Client: The target is catenin alpha-2, with this sequence: MDVFKDQWEKQVRVLTEAVDDITSVDDFLSVSENHILEDVNKCVIALQEGDVDTLDRTAGAIRGRAARVIHIINAEMENYEAGVYTEKVLEATKLLSETGNHGY

The starting minibinder is: MSKKLTKEERRKERIKIVKKIISLLKKLIKIAEERGSNSESLDEDLAVIKALIVVLEFYLKVLKN

Backbone model:
């Protein structure tokens, strides 16, 4: 079934282009916002139904998306004039990265 | 009918998206706190999500300056 291979190749291309293109950052953030919106809506429903397992799983998916967004924003700081707020972004991402990467 | 946004229009659009993401993440935290979180796994995930909110709040300041 070539449809799945084609979709996979498109995803790889999108990620590669996002690394190399400023407009690709906007596309990545827009896609991420849409995914987070869907997952938050699932969490609302899970809360209403008392579905603890779905809430936990969906929050984990959002956490995974969050890690990717943080990486992209950290890389993006090179494109802005250094200042107090770019420093704060880099500090916040550094602390999170050290916790996640070193955590054993 | 423009194929291309200006740099300023792109910046404004990015600000909108980041604000929406922050709003959604804050909503998630409220949902989890209403549940009265008792899961270590959820607490760890929420800590990362809260850190993302902090990162995004500072990123908004970068974008607006």
């Amino acid at each position: 079934m070539d449809v799945f291979k084609d979709q996979w190749e498109k995803q790889v291309r999108v990620l590669t282009e996002a690394v190399d293109d400023i407009t690709s950052v906007d596309d990545f953030l827009s896609v991420s916002e849409n995914h987070i919106l869907e997952d938050v809506n699932k969490c609302v429903i899970a809360l209403q139904e008392g579905d603890v397992d779905t809430l936990d799983r969906t929050a984990g998916a959002i956490r995974g998306r969050a890690a990717r967004v943080i990486h992209i924003i950290n890389a993006e700081m090179e494109n802005y004039e250094a200042g107090v707020y770019t420093e704060k972004v880099l500090e916040a991402t550094k602390l999170l990265s050290e916790t996640g990467n070193h955590g054993y | 009918m423009s194929k291309k946004l200006t740099k300023e229009e792109r910046r404004k659009e990015r600000i909108k998206i980041v604000k929406k993401i922050i709003s959604l993440l804050k909503k998630l935290i409220k949902i989890a706190e209403e549940r009265g979180s008792n899961s270590e796994s959820l607490d760890e995930d929420l800590a990362v999500i809260k850190a993302l909110i902090v990162v995004l709040e500072f990123y908004l300041k970068v974008l607006k300056n």

Consultant: Every structure and binding change discussed here is predicted by computation rather than measured.

Client: The first swap is p.Arg14Tyr. In the binder's first helix, Arg14 forms salt bridges with target Asp26 and Glu76, hydrogen-bonds to Tyr80 and the Ile22 backbone, and rests against Val25 and Leu29. Is this variant predicted to bind worse than its parent, the starting design?

Consultant: Yes, far worse, with no reliable placement on the target. Tyrosine cannot form those salt bridges, which probably anchor this end of the binder.

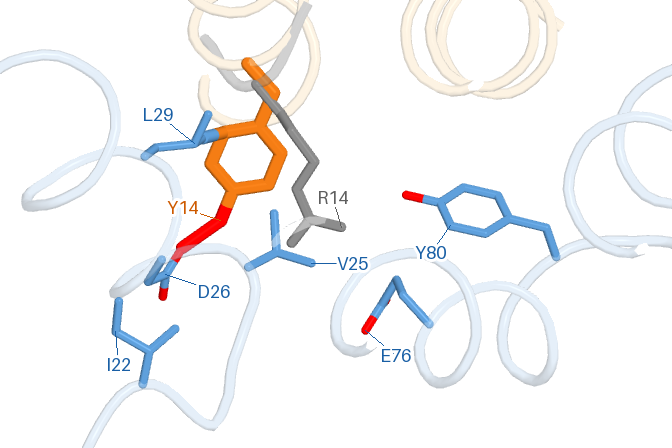
The p.Arg14Tyr site, with the old side chain gray, the new one orange, and target residues including Asp26, Glu76 and Tyr80 blue. Dashes in these pictures mark polar contacts in a single prediction; the text goes by what most predictions agree on, which may be fewer bonds.

Client: Next come p.Ile17Val and p.Leu25Phe, in the same helix. Ile17 touches target Leu29 and Ser30, and Leu25 touches Ile36. What is the predicted consequence?

Consultant: Reduced binding. Val17 meets target Leu29 and Glu33, and Phe25 adds Ile62 and Ala66, but binder Ile31 and Arg35 lose some packing. The extra bulk may unsettle the fit, though either swap could be responsible.

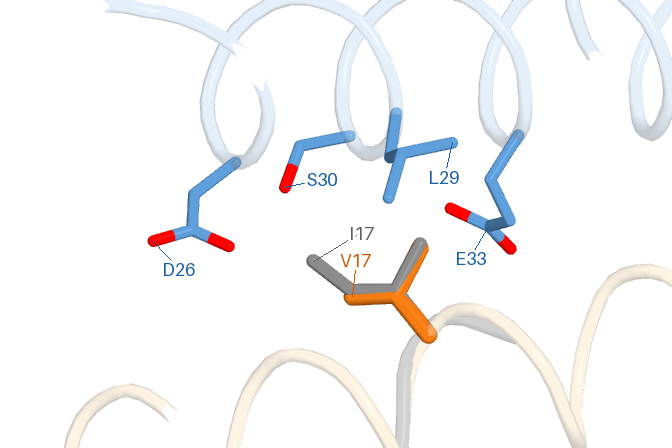
The p.Ile17Val swap near target Leu29, Ser30 and Glu33.

Client: In the second helix, Leu52 lies against target Ala66, Val69 and Ile70. Where does p.Leu52Phe land relative to the parent?

Consultant: On par in the prediction, so the parent stays. Phe52 keeps the same partners, suggesting this nonpolar patch accommodates a ring without rewarding it.

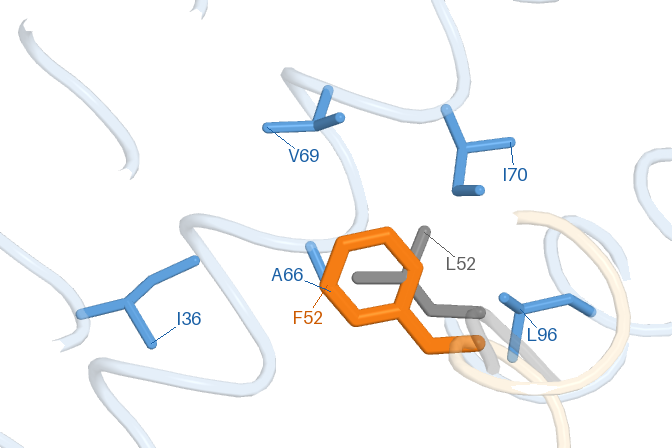
The p.Leu52Phe swap beside target Ala66, Val69 and Ile70.

Client: Take p.Arg14Val, at the arginine bridging target Asp26 and Glu76. True or false: this variant is expected to bind less tightly than the parent.

Consultant: True, much less tightly. Val14 merely rests against target Asp26, and binder Tyr59 loses Tyr80. A short, neutral side chain apparently has neither the reach nor the charge needed here.

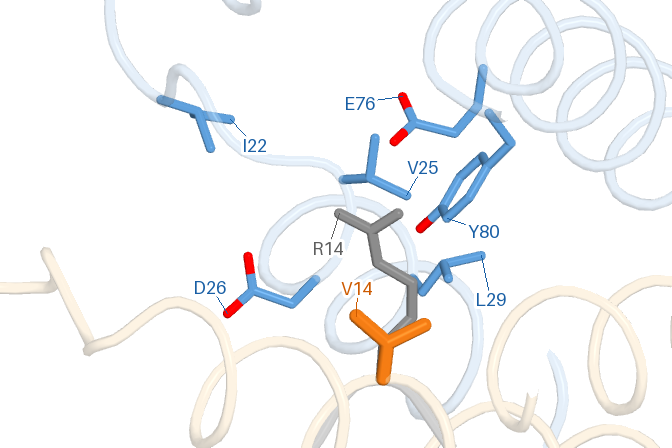
The p.Arg14Val swap with target Asp26, Glu76 and Tyr80.

Client: Now p.Ile17Leu with p.Leu52Trp. The old residues touch target Leu29 and Ser30, and Ala66, Val69 and Ile70, respectively. True or false: the modelled binder no longer binds as well as the parent.

Consultant: True, it is predicted to bind far less well, and its position becomes uncertain. Tryptophan may be too large even where phenylalanine fits, but the swap at 17 could contribute.

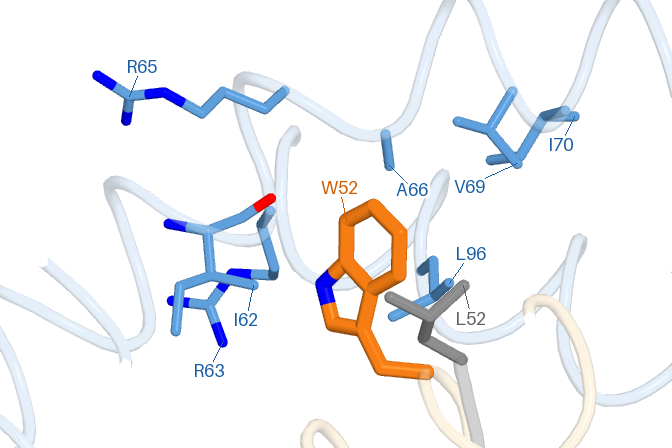
The p.Leu52Trp site with target Ala66, Val69 and Ile70.

Client: Binder Leu25 contacts target Ile36. Does p.Leu25Lys make a worse binder in the model?

Consultant: Yes, far worse, and no convincing complex emerges. Burying a charge among nonpolar side chains probably costs too much, as it must shed water without gaining a partner.

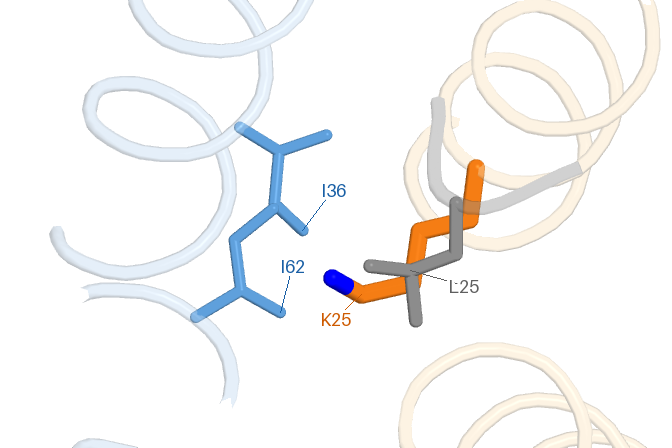
The p.Leu25Lys site with target Ile36 and Ile62.

Client: Consider p.Leu56Ile with p.Tyr59Ile, in the second helix. Leu56 grazes target Val69 and Ile73, while Tyr59 packs against Ile73, Met77 and Tyr80. What is the predicted effect?

Consultant: Weaker binding, with the binder shifted. Ile56 makes no consistent contact, and Ile59 meets target Val25, Phe28, Leu29 and Ile73. Binder Arg14 loses its links to Glu76 and Tyr80. The tyrosine may help hold the original alignment, though it is not changed alone.

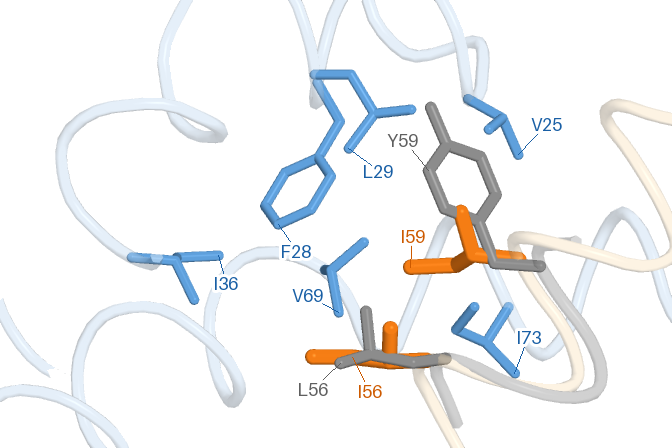
The p.Tyr59Ile and p.Leu56Ile swaps near target Val25, Phe28, Leu29 and Ile73, with the old binder overlaid on the new pose.

Client: Ser39, in the binder's loop, brushes target Asp56, and Lys61, in the second helix, lies against Tyr85. Where does p.Ser39Asn with p.Lys61Ile land?

Consultant: Below the parent in predicted binding. Asn39 hydrogen-bonds to target Asp56 and Ile61 keeps Tyr85, but binder Arg35 loses its salt bridge to Asp56. That may be a poor trade, although the two swaps cannot be separated.

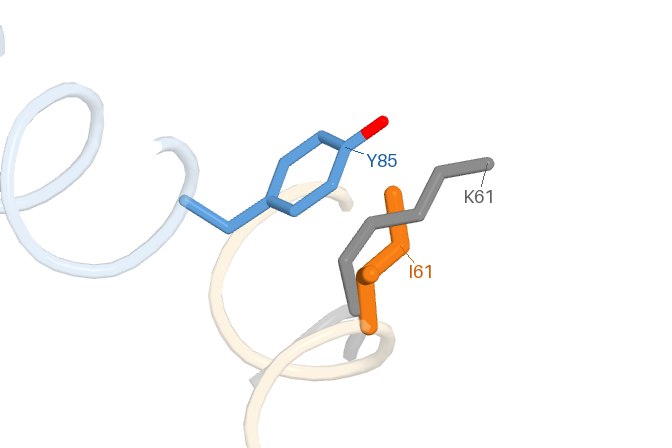
The p.Lys61Ile swap beside target Tyr85.

Client: Ala51, in the second helix, touches target Leu96. True or false: p.Ala51Thr is predicted to bind less tightly than the parent.

Consultant: False; it is predicted to bind more tightly and becomes the new parent. Thr51 still touches target Leu96, and binder Tyr59 gains a hydrogen bond to Tyr80. The slightly larger side chain may seat the helix better.

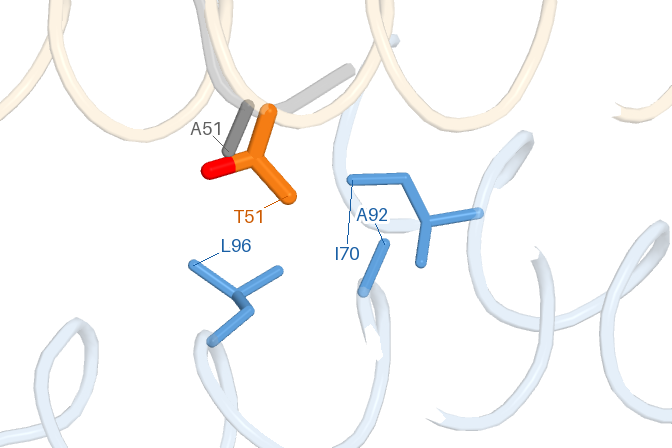
The p.Ala51Thr swap with target Ile70, Ala92 and Leu96.

Client: On this parent, Arg14 engages target Val25, Asp26, Leu29 and Tyr80, and Leu25 touches Ile36. True or false: with p.Arg14Lys and p.Leu25Arg, expected binding falls short of the parent's.

Consultant: True, far short, with no dependable arrangement of the complex. Lysine keeps the charge but lacks arginine's broad hydrogen-bonding head. However, charge at 25 is already damaging alone, so this cannot settle whether lysine would serve at 14.

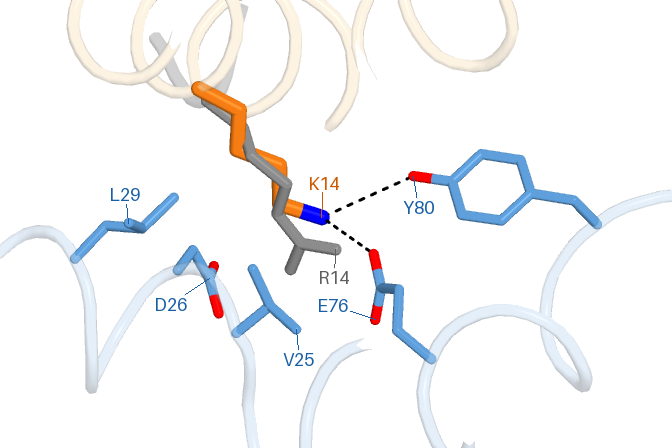
The p.Arg14Lys site with target Asp26, Glu76 and Tyr80.

Client: Next are p.Ser41Lys and p.Val62Phe, at opposite ends of the second helix. Ser41 has no regular partner, and Val62 contacts target Tyr80, Tyr85 and Thr86. Is predicted binding worse?

Consultant: Yes, worse. Lys41 hydrogen-bonds to the backbone of target Asp56, and Phe62 trades Thr86 for Met77. Binder Arg14 loses its hydrogen bond to Tyr80, perhaps because the new ring disturbs that corner.

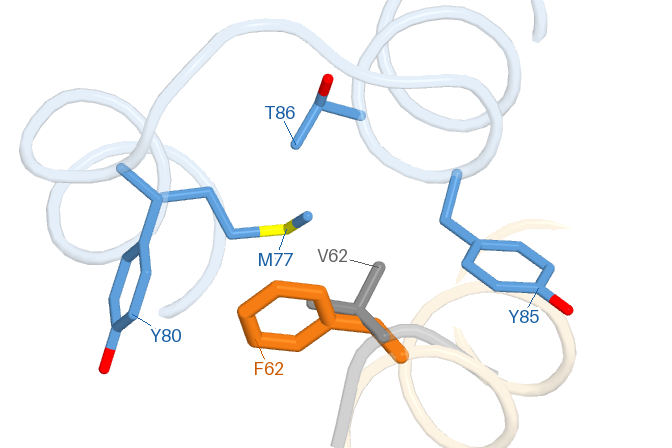
The p.Val62Phe swap among target Met77, Tyr80, Tyr85 and Thr86.

Client: Val48, in the second helix, packs against target Arg63 and Leu96. How would you summarise the prediction for p.Val48Gln?

Consultant: Reduced binding. Gln48 keeps target Arg63 but loses Leu96, and binder Ile49 loses Ile62. A polar amide seems a poorer match for the leucine than a compact hydrocarbon.

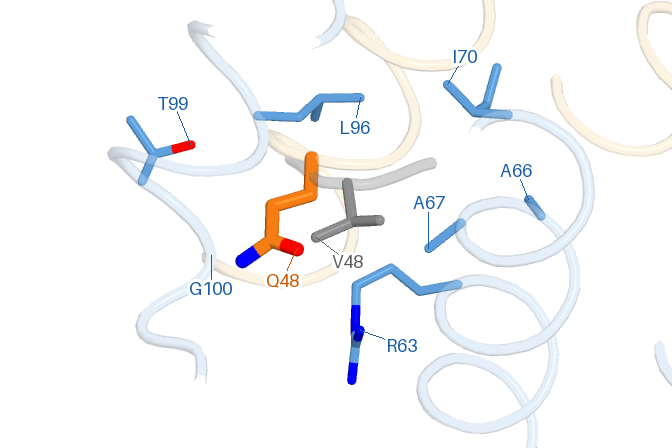
The p.Val48Gln swap with target Arg63 and Leu96.

Client: Where does p.Val62Phe land alone, replacing the valine beside target Tyr80, Tyr85 and Thr86?

Consultant: Below the parent, the model predicts. Again Phe62 trades target Thr86 for Met77, and binder Arg14 loses Tyr80. The ring is enough for a setback on this parent, possibly through crowding.

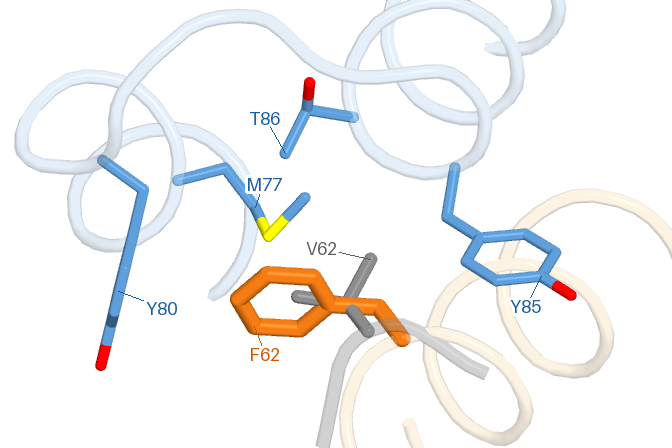
The single p.Val62Phe swap among target Met77, Tyr80, Tyr85 and Thr86.

Client: Phe58, in the same helix, rests on target Lys88. True or false: p.Phe58Asn is expected to bind less tightly.

Consultant: False; predicted binding is roughly equal, and the parent is kept. Asn58 still touches target Lys88, so the ring seems dispensable. Binder Arg35 loses its salt bridge to Asp56 here too, so that loss need not be costly.

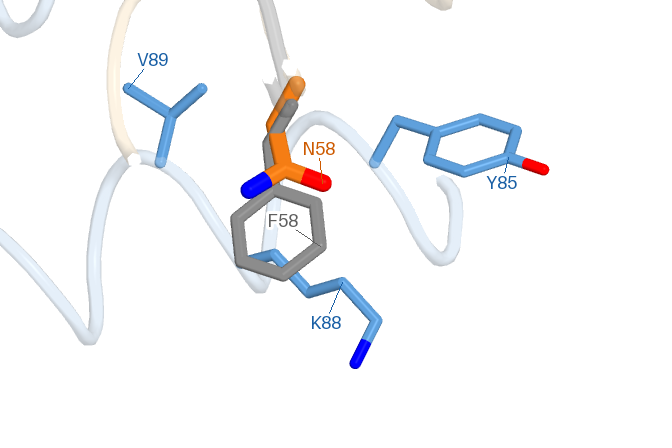
The p.Phe58Asn swap near target Tyr85, Lys88 and Val89.

Client: Lys27, in the first helix, lies on target Val40, and Leu42, in the second, skims Asp56 and Ala59. True or false: with p.Lys27Asn and p.Leu42Arg, the modelled binder no longer matches the parent.

Consultant: True, it is predicted to bind less well. Asn27 only brushes target Val40 and Val44, and Arg42 grazes Asp56 without a salt bridge. Losing lysine's long hydrocarbon stem may matter, but neither swap is isolated.

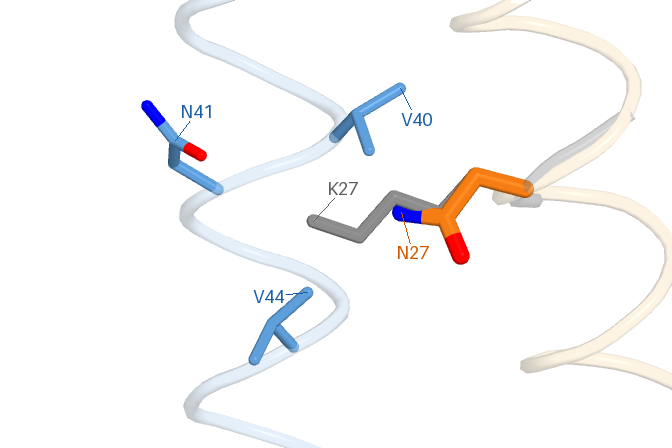
The p.Lys27Asn swap with target Val40, Asn41 and Val44.

Client: Now p.Arg14Phe with p.Ile21Asn, in the first helix. Arg14 holds target Asp26 and Tyr80, and Ile21 packs against Glu33. Is this predicted to be a worse binder?

Consultant: Yes, much worse, with no trustworthy pose. Removing the arginine could explain it, as with tyrosine and valine, leaving the effect of Asn21 unknown.

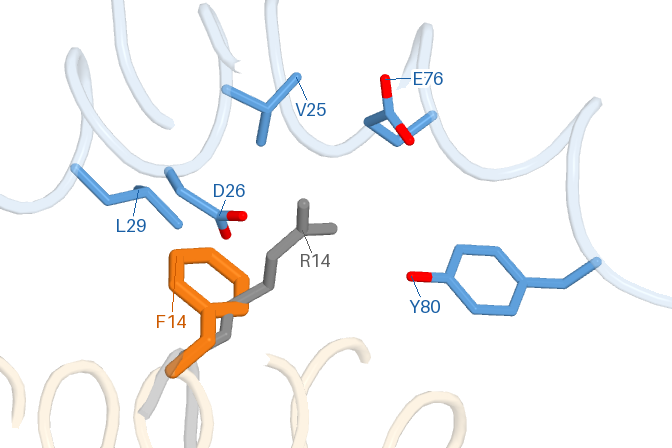
The p.Arg14Phe variant overlaid on the parent's pose, with target Asp26, Glu76 and Tyr80.

Client: Ile31, late in the first helix, touches target Cys43, Val44 and Leu47. What is the expected consequence of p.Ile31Val?

Consultant: Essentially unaltered binding, so it is not carried forward. Val31 keeps only target Val44, but binder Leu28 gains Val40 and Leu42 gains Leu55, which may compensate.

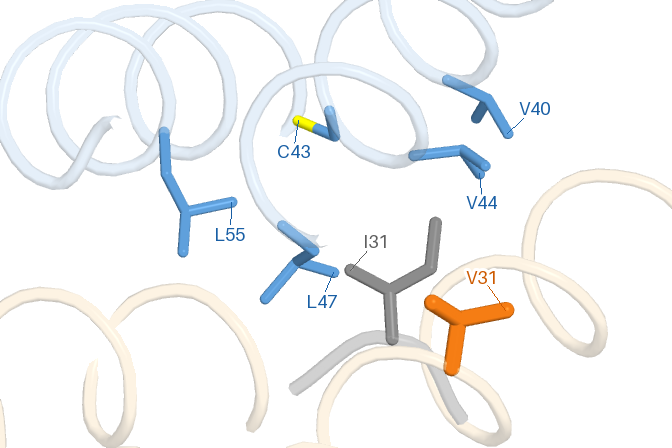
The p.Ile31Val swap near target Cys43, Val44 and Leu47.

Client: Take p.Leu25Phe with p.Leu52Ala. Leu25 touches target Ile36, and Leu52 touches Ala66, Val69 and Ile70. Where does this variant land?

Consultant: Above the parent in predicted binding, and it takes over as parent. Phe25 spans target Ile36, Ile62 and Ala66, Ala52 keeps Ile70, and binder Leu56 settles against Val69. Phe25 makes the same contacts in the earlier, weaker variant that retains Leu52, so shrinking 52 plausibly makes room for the ring. Other residues differ between those variants, however, and neither swap is tested alone.

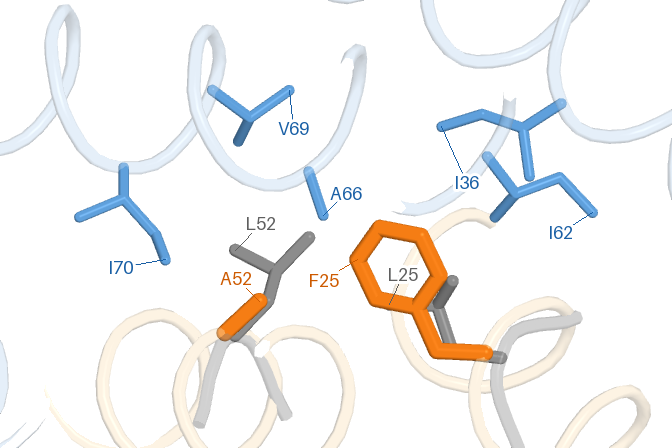
The p.Leu25Phe and p.Leu52Ala swaps with target Ile36, Ile62, Ala66, Val69 and Ile70.

Client: Then p.Ile17Thr with p.Val62Phe. Ile17 contacts target Leu29 and Ser30, and Val62 contacts Tyr80, Tyr85 and Thr86. True or false: predicted binding is less tight than the parent's.

Consultant: False; it is about equal in the model, and the parent stands. Thr17 meets target Leu29 and Glu33, Phe62 keeps only Tyr80, and binder Arg14 again loses Tyr80. The contacts do not explain why the ring is tolerated this time.

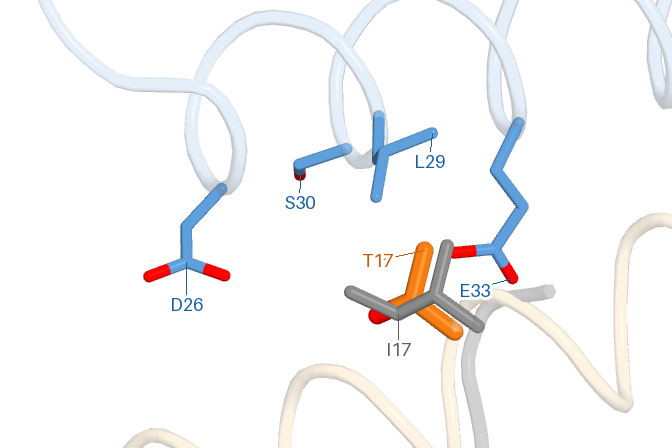
The p.Ile17Thr swap near target Leu29, Ser30 and Glu33.

Client: Which design is best overall?

Consultant: The one carrying p.Leu25Phe, p.Ala51Thr and p.Leu52Ala, predicted to bind far better than the start, with a confidently modelled interface: MSKKLTKEERRKERIKIVKKIISLFKKLIKIAEERGSNSESLDEDLAVIKTAIVVLEFYLKVLKN

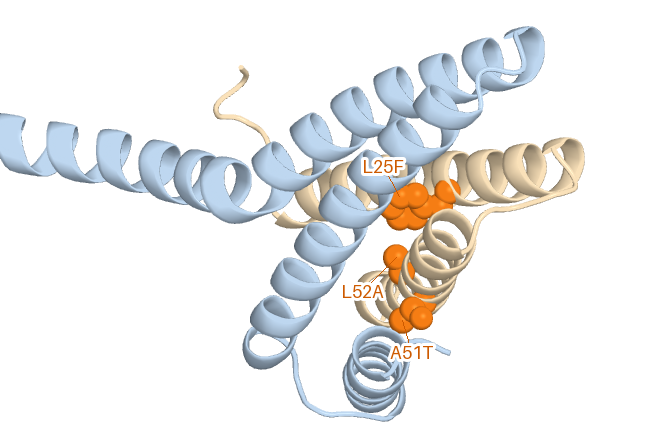
The final complex, with the target pale blue, the binder pale orange and the side chains changed from the start as orange spheres.

Client: What does this target want from a binder?

Consultant: The predictions favor arginine at binder position 14, facing target Asp26, Glu76 and Tyr80; every variant lacking it fares far worse. They also favor a nonpolar centre, with binder Leu24, Phe25, Leu28 and Ile49 covering the patch around target Ile36, Val40 and Ile62. Bulk there seems best balanced, with phenylalanine at 25 paired with alanine at 52.

Along the second helix, they favor compact Val48 and Thr51 against target Leu96, with Tyr59 and Val62 beside Tyr80. Binder Arg35 and Asp45 add salt bridges to target Asp56 and Arg63, though neither is swapped directly. Positions 31 and 58 tolerate smaller side chains.

The predictions argue against charge at 25, glutamine at 48 and, less firmly, tryptophan at 52 or losing the tyrosine at 59. Phenylalanine at 62 appears in no improved variant.